Replacing side chains on a nanobody that covers a flavin reductase family protein

The surface in question is a patch of a flavin reductase family protein where short helical stretches, a bit of strand and several loops come together. It offers greasy ground, exposed backbone, and both positive and negative charge. The binder is a nanobody, a single antibody domain that reaches its target mainly through three loops, CDR1, CDR2 and CDR3. Everything here, structures and outcomes alike, was computed, and nothing was measured. Numbering runs sequentially along each chain as shown.

Target, flavin reductase family protein: MKKKDEVSAFSYLDETIQRLSEPGLLLVSGNMKRANVMTIGWGLLGIFWSKPFFVVAVRPSRYTHKFIEKTRDFTVNVPGRGMEETVAYCGTVSGRDRDKFEERGLTMLPSRRVSSPIIEECIINYECRVAYKTIVNIEELSSSILSLCYPYGDYHTLYFGEILTVHADEKLK
Binder, starting nanobody: QVQLVESGGGLVQAGGSLRLSCAASGSIEEYEYVGWYRQAPGKQRELVAAIPKDGKPKYADSVKGRFTLSRDNAKNTVYLQMNSLKPEDTAVYYCNVMSYRIYWGQGTQVTVSS

Modelled complex:
């Protein structure tokens, strides 16, 4: 088992944002009996309601949406080096009819603060509780974003996840 | 990552036709959608046509009936057949694919002369 240390919510903010941009991060929701993973490339980290937050976006058509709607928590898992193909796979393949954890050799571990598992192979794990959600309102979108990101609707649900704990690989120091 | 290369642009007279191609370095059938956008000088990039993974293509109102989007998954290529071209169609045309990220091609110029 890899050693990870609890860190402050934003100790690895720069690393997290860089990897959100490339190759993407792994979003997990569910429990140890059944969970789903998908790749995210969009997100925000910051201070909201005087607490640290990780805001993630999930389309209603993605299988993971059902899981977050039920659990009201999730983990965000930052991939290590060499995980690029796994990240691409999790972002383009649905877990509806397959077990992406088994297929890609991803090890689920119990989270400390939430029901959604963490991924052992990832270098940083964020455990988040949903404090608020909203659906992207088309009436408030710029026309360029609407046409670029939503040509077929399927407007993202934005989940405002309060960061309850963060663990990072000790080698990141 | 996926690389996209557009081709088939050029100069054509109004009423003419062009076929744009977008070759991808990897499989395109798994993406949420693939599409064509265009940008005229001084304007924002706008949707021309897009096709979702599991659905029918959609077209901007300005091109309906004139443009046809298709794809060949075996060749990882997306096509835009453009008929009855108008000077207003003059733009740089970009293909894209959408997943958890948006990947863009470099663009191909289409110029429609009167």
């Amino acid at each position: 088992m890899k050693k990870k240390d609890e860190v402050s919510a934003f100790s690895y903010l720069d690393e997290t944002i860089q990897r959100l941009s490339e190759p993407g991060l792994l979003l997990v929701s569910g429990n140890m009996k059944r969970a789903n993973v998908m790749t995210i490339g969009w997100g925000l980290l910051g201070i909201f309601w005087s607490k640290p937050f990780f805001v993630v976006a999930v389309r209603p058509s993605r299988y993971t949406h059902k899981f977050i709607e039920k659990t009201r928590d999730f983990t965000v898992n930052v991939p290590g080096r060499g995980m690029e193909e796994t990240v691409a796979y999790c972002g383009t393949v649905s877990g509806r009819d397959r077990d992406k954890f088994e297929e890609r050799g991803l090890t689920m571990l119990p989270s400390r603060r939430v029901s959604s598992p963490i991924i052992e192979e990832c270098i940083i794990n964020y455990e988040c509780r949903v404090a608020y959600k909203t659906i992207v309102n088309i009436e408030e979108l710029s026309s360029s974003i609407l046409s670029l990101c939503y040509p077929y609707g399927d407007y993202h649900t934005l989940y405002f996840g309060e960061i309850l704990t963060v663990h990072a690989d000790e080698k990141l120091k | 990552q996926v690389q996209l290369v557009e081709s088939g642009g050029g100069l054509v007279q109004a009423g003419g036709s062009l076929r744009l191609s977008c070759a991808a370095s990897g499989s395109i059938e798994e993406y949420e959608y693939v599409g064509w956008y265009r940008q005229a000088p001084g304007k924002q990039r706008e949707l021309v046509a897009a096709i979702p993974k599991d659905g029918k293509p959609k077209y901007a109102d300005s091109v309906k009936g004139r443009f046809t989007l298709s794809r060949d998954n075996a060749k990882n290529t997306v096509y835009l057949q453009m008929n009855s071209l108008k000077p207003e169609d003059t733009a740089v045309y970009y293909c894209n694919v959408m997943s958890y990220r948006i990947y863009w091609g470099q663009g191909t110029q289409v110029t429609v002369s009167s």

In the starting model, CDR1 faced the target's T92, the arginines R59 and R62, and the L148 to P151 stretch. CDR2 lay over the target's Y152. CDR3 put Y100 among the target's T39, I40, A88 and G91, with R101 beside E22. We made replacements round by round, each on the current lead, which at first was this starting design.

The first round combined Y33E in CDR1 with S99T and Y100L in CDR3. The side chain of Y33 hydrogen-bonded to the backbone of the target's L148 and packed against P151. S99 made only light contact with G91 and T92. Y100 hydrogen-bonded to the backbone of P23 and packed on T39, I40, A88 and G91. Together, Y33E, S99T and Y100L were predicted to weaken binding, and by a large margin, so the starting design stayed in the lead. The model could not place the altered residues with confidence, so there were no new contacts to read. Losing two aromatic side chains that could also hydrogen-bond probably hurt, but the round can't divide the blame.

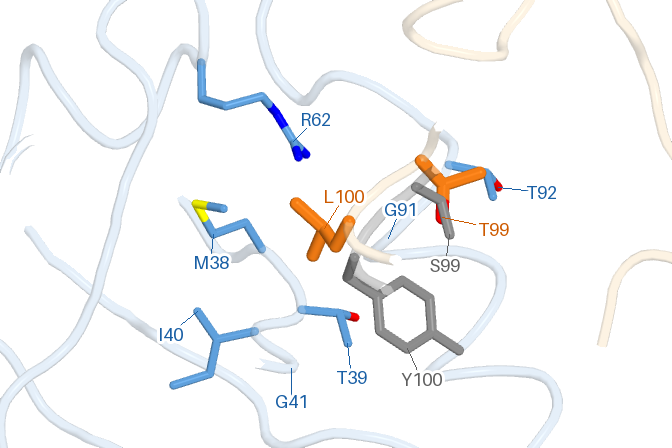
Close-up of Y100L and S99T, with the old side chains in gray, the new ones in orange, and target residues including T39, I40, G91 and T92 in blue. Only one of the repeated predictions is pictured each time, with dashes for its possible hydrogen bonds; a bond that most other predictions lack is treated as absent in the text.

Next came a single replacement in CDR2, P52N. The proline packed on the target's Y152. In shorthand, P52N against the current lead: predicted better. It became the new lead. N52 still packed on Y152 and now also hydrogen-bonded to it through its own backbone. Nearby, R101 added packing on E22, while the salt bridges from E32 to R59 and R62 dropped out of the model. The likely reason is the added hydrogen bond, since proline's ring restricts its backbone in a way asparagine does not.

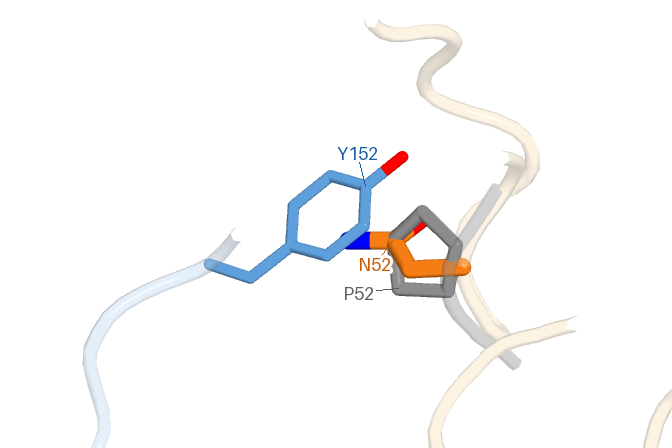
Close-up of P52N beside the target's Y152.

The following round joined E30G in CDR1, P57L in CDR2 and R101S in CDR3. E30 grazed T92, and P57 grazed Y152. R101 was busier: its side chain hydrogen-bonded to the backbone of S21 and formed a salt bridge with E22. Relative to the current lead, the trio was predicted to make the nanobody a better binder of the target, and all three were carried forward. G30 and L57 still made only slight contact, and S101 now sat lightly against W42. A50 gained packing on Y152, while Y100 lost its hydrogen bond to P23. The contacts don't explain this gain, because a salt bridge vanished and little visible replaced it.

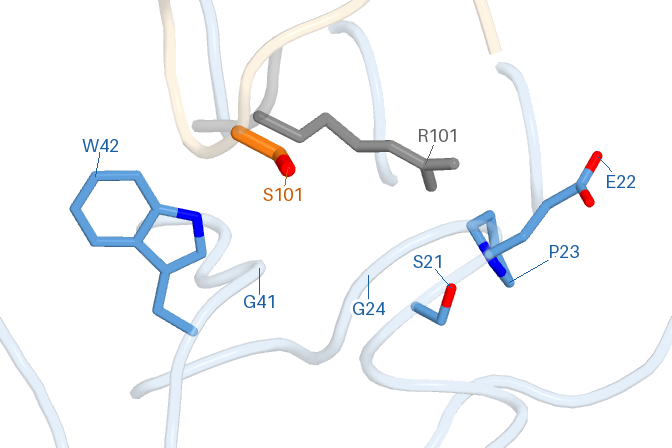
Close-up of R101S, with target residues including S21, E22 and W42.

Then we returned to CDR3 with S99N and Y100S. S99 still touched G91 and T92 only lightly. Y100 packed on T39, I40, A88 and G91, and its backbone was hydrogen-bonded to that of G41. The S99N, Y100S variant should bind the target less tightly than the current lead, according to the prediction, so it was dropped. N99 made the same light contacts. S100 kept the backbone bond and its hold on T39 and I40 but lost A88 and G91, and K58 came away from P151. Serine is much smaller than tyrosine and probably left part of that surface uncovered.

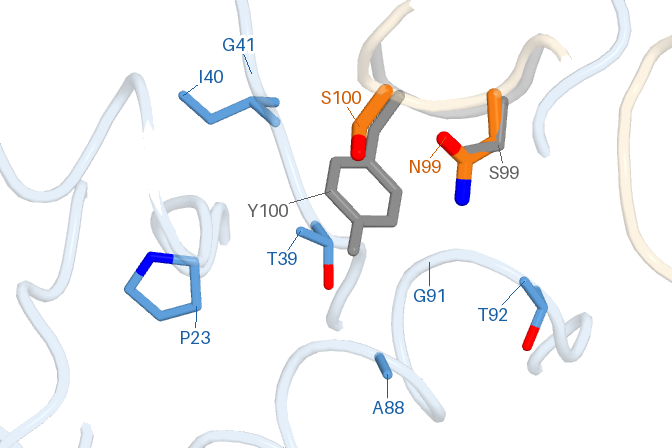
Close-up of Y100S and S99N, with target residues including T39, I40, A88 and G91.

The next set spanned all three loops: G30D, L57F and I102V. G30 and L57 had only slight contacts, with T92 and Y152 respectively, while I102 packed on L148. If you make G30D, L57F and I102V in this binder, predicted binding to the target goes down. The lead stood. D30 now packed on T92 and F57 still only grazed Y152, but V102 was reduced to light touches on W42, L148 and C149. Y100 recovered its hydrogen bond to P23 and lost A88, while R45 and M98 picked up packing on L148 and R59. Valine's smaller side chain may fill the space near L148 less well, though the three changes can't be separated.

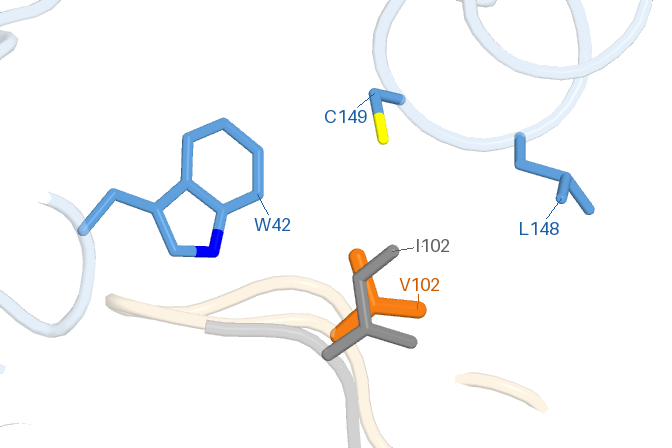
Close-up of I102V, with the target's W42, L148 and C149.

K56R followed on its own, in CDR2. K56 hydrogen-bonded to Y152 through its backbone. The modeled complex suggested that K56R, versus the current lead, does not change binding to the target, and the lead was kept as it was. R56 made the same backbone bond. That fits: the positive charge was preserved, and the contact did not depend on the side chain.

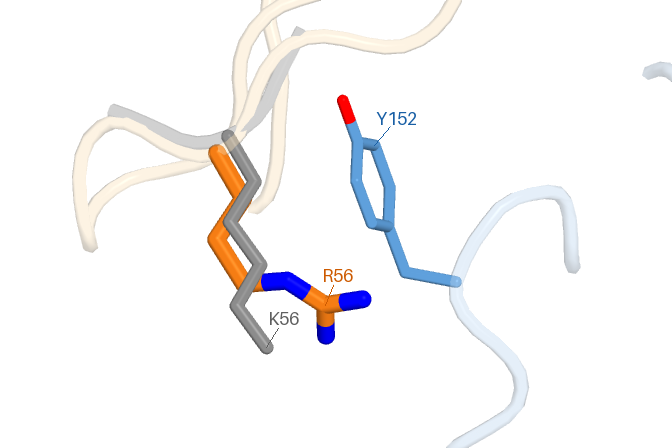
Close-up of K56R beside the target's Y152.

Another single replacement, G30N, went into CDR1, where glycine only brushed T92. G30N was predicted to have no real effect on binding, and G30 stayed. The asparagine did pack on T92. Elsewhere, Y100 regained its hydrogen bond to P23, and S101 formed one with W42. Why these additions bought nothing is not clear from the contacts.

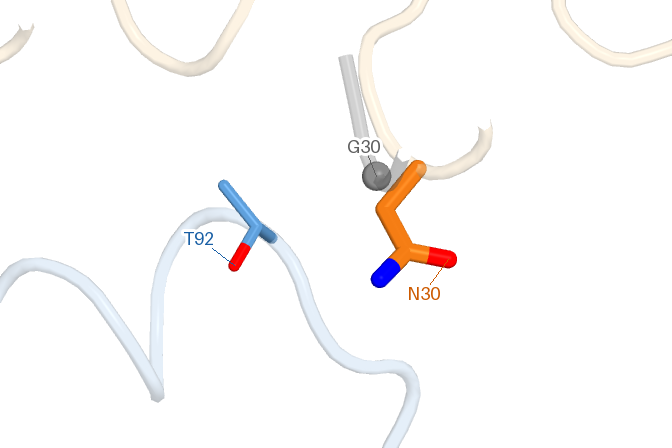
Close-up of G30N beside the target's T92.

The next round paired I51N in CDR2 with Y100I in CDR3. I51 lay lightly against Y152, and Y100 held the T39, I40, A88 and G91 surface as before. In shorthand again, I51N plus Y100I against the current lead: predicted worse. Neither was kept. N51 gained a backbone hydrogen bond to Y152. I100 packed on T39, I40 and G41, but lost A88, G91 and the backbone bond to G41. K58 also left P151, although S101 reached W42 and I102 reached C149. Isoleucine is greasy but lacks the broad aromatic ring, which may be why it covered less.

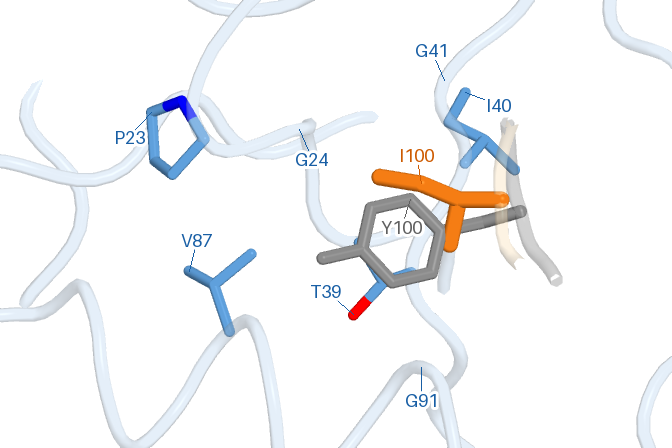
Close-up of Y100I, with target residues including T39, I40, G41 and G91.

Position 52 came up again with N52I alone. N52 packed on Y152 and hydrogen-bonded to it through its backbone. Relative to the current lead, N52I was predicted to make the nanobody a far poorer binder of the target, so the asparagine remained. I52 still packed on Y152, but its backbone bond was gone, as were those from A50 and K56. K58 lost P151, while I102 gained packing on W42. The fall is plausibly tied to those lost hydrogen bonds, which greasy packing did not make up for.

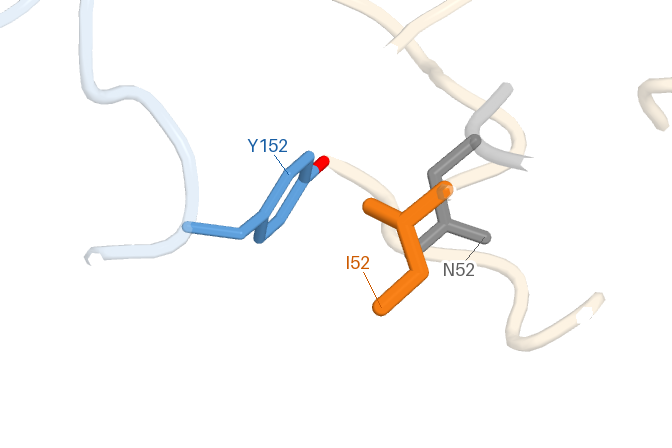
Close-up of N52I beside the target's Y152.

The next three replacements were Y31F and Y33D in CDR1 and Y100M in CDR3. Y31 packed on T92. Y33 bonded to the backbone of L148 and packed on P151 and Y152. Y100 kept its usual place by T39 and I40. The Y31F, Y33D, Y100M variant should bind the target much less tightly than the current lead, by the model's estimate, and it was set aside. Again the new residues had no reliable placement. Swapping Y33 for a small charged residue and Y100 for one without a ring are both plausible causes, but the round can't separate them.

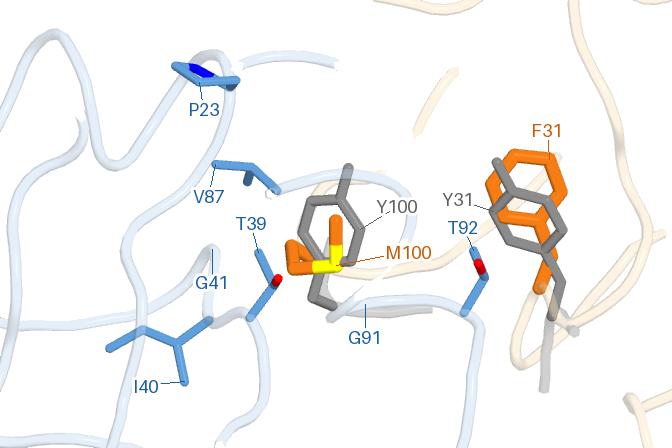
Close-up of Y100M and Y31F, with target residues including T39, I40, G91 and T92.

K58R in CDR2 then went in with S101D in CDR3. The side chain of K58 hydrogen-bonded to the backbone of P151 and packed on P151 and Y152, while S101 rested lightly on W42. If you make K58R and S101D in this binder, predicted binding stays put. The lead did not change. R58 kept only its packing on Y152, D101 hydrogen-bonded to W42, and Y100 bonded to P23 again. The losses and gains may simply have offset each other.

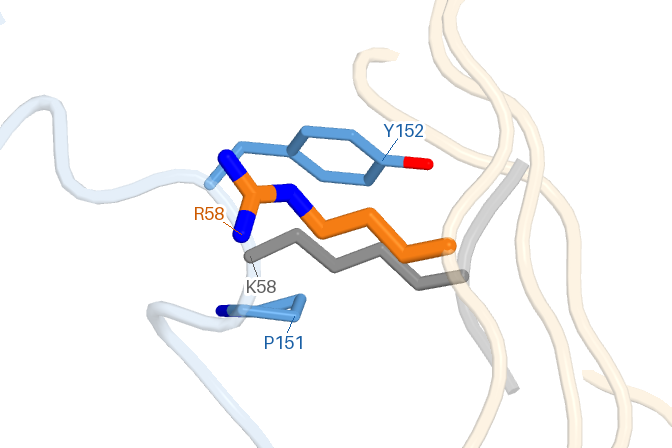
Close-up of K58R, with the target's P151 and Y152.

The next combination was G30V, Y33V and N52I. G30 brushed T92, Y33 held L148, P151 and Y152, and N52 held Y152 by packing and a backbone bond. The modeled complex suggested that this trio, versus the current lead, loosens binding to the target, and none of it was adopted. V30 packed on T92, but V33 kept only Y152, and I52 again lacked the backbone bond. Y31 left T92 and A50 left Y152. New contacts from E32 to Y152, and from K53 to S61 and Y152, did not rescue it. Valine cannot make the side-chain hydrogen bond that Y33 made, which probably contributed.

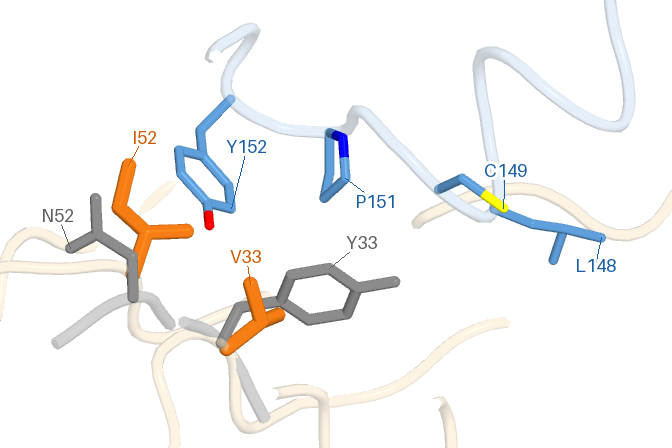
Close-up of Y33V and N52I, with the target's L148, C149, P151 and Y152.

S99N, seen earlier beside Y100S, was then tried alone. S99 still had only its light contacts with G91 and T92. S99N by itself was predicted to have no real effect on binding, and the serine stayed. N99 touched the same residues, while Y100 gained its bond to P23 and lost A88. Set against the earlier pairing, this suggests that Y100S accounted for most of that drop.

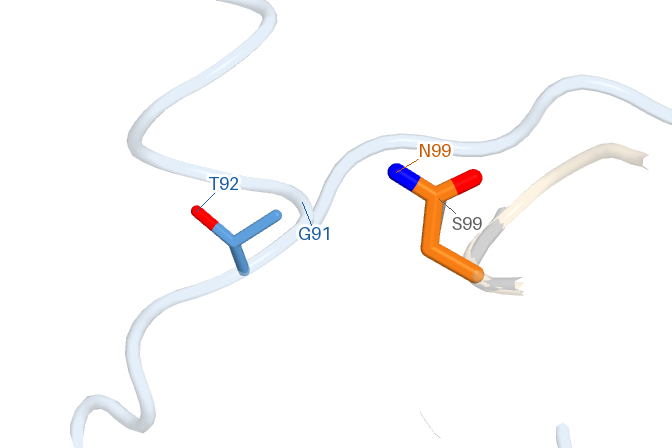
Close-up of S99N, with the target's G91 and T92.

The following round put E32D in CDR1 together with K56V in CDR2. E32 packed on R59 but sat near D154, which carries the same negative charge. K56 held Y152 through its backbone. In shorthand, E32D plus K56V against the current lead: predicted better. Both were carried forward. D32 formed salt bridges with R59 and R62, and V56 kept the backbone bond while adding packing on Y152. S99 gained a backbone bond to R62 and S101 a bond to W42, though Y100 lost A88. Opposite charges meeting at D32 offer a sensible reason, but V56 may share the credit.

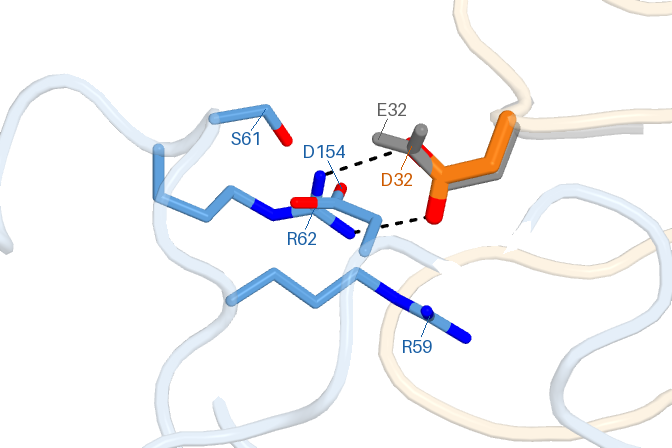
Close-up of E32D, with the target's R59, S61, R62 and D154.

One more set went onto this new lead: G30L, L57V and I102V. G30 and L57 still made slight contacts, and I102 packed on L148. Relative to the current lead, these three were predicted to make the nanobody a poorer binder of the target, and they were discarded. L30 packed on T92, V57 still grazed Y152, and V102 again made only light contacts. Q1 lost its bond to E22, S99 lost R62, and K53 came near the like-charged R62, although Y100 regained P23. The smaller valine at 102 is again a suspect, not a proven cause.

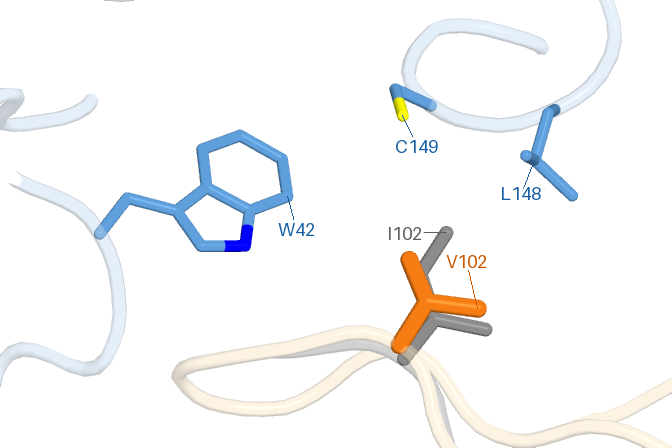
Close-up of I102V, with the target's W42, L148 and C149.

That leaves the lead from the E32D and K56V round as the best design overall. It carries E30G, E32D, P52N, K56V, P57L and R101S, and it is predicted to bind far better than the starting nanobody.

Binder, final design: QVQLVESGGGLVQAGGSLRLSCAASGSIEGYDYVGWYRQAPGKQRELVAAINKDGVLKYADSVKGRFTLSRDNAKNTVYLQMNSLKPEDTAVYYCNVMSYSIYWGQGTQVTVSS

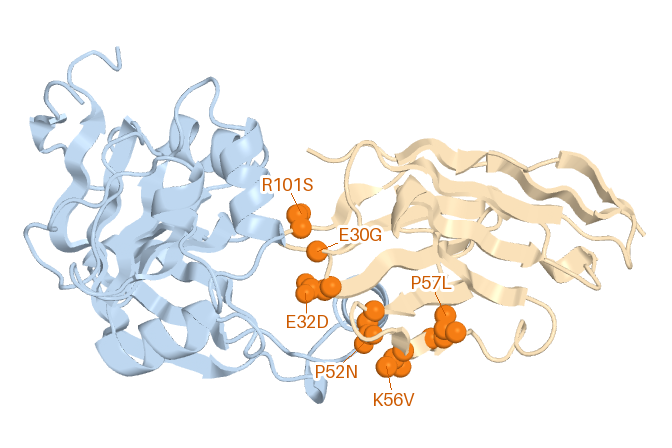
The whole final complex, with the target in pale blue, the binder in pale orange, and the side chains that differ from the start as orange spheres.

So what does this target seem to want? The predictions favor a tyrosine at 100, lying over T39, I40 and G91. Leucine, serine, isoleucine and methionine all appeared in variants that fell, and the serine case is the clearest. They also favor keeping Y33, which pairs a ring with a hydrogen bond to the backbone of L148. Glutamate, aspartate and valine there all came with losses, though always in company.

Position 52 gives the cleanest lesson, because it was tested alone in both directions: asparagine was favored over proline and isoleucine, and its backbone bond to Y152 went with it. At 32, an acid suits the arginines R59 and R62, and aspartate looks promising, though it was tested only alongside K56V. Position 56 tolerated arginine, and valine came with a gain. Keep isoleucine at 102, since valine appeared only in weaker variants. Y37 and W104 pack near L148 but were never varied, so leaving them alone is caution, not a finding.

Positions 30 and 99 look forgiving of asparagine, and filling 30 with larger side chains never brought a predicted gain even when they packed on T92. At 101, losing arginine's salt bridge did not prevent a gain. The broader lesson is to avoid shrinking the aromatic anchors or disturbing the hydrogen bonds around Y152, and not to assume that an added contact means tighter predicted binding.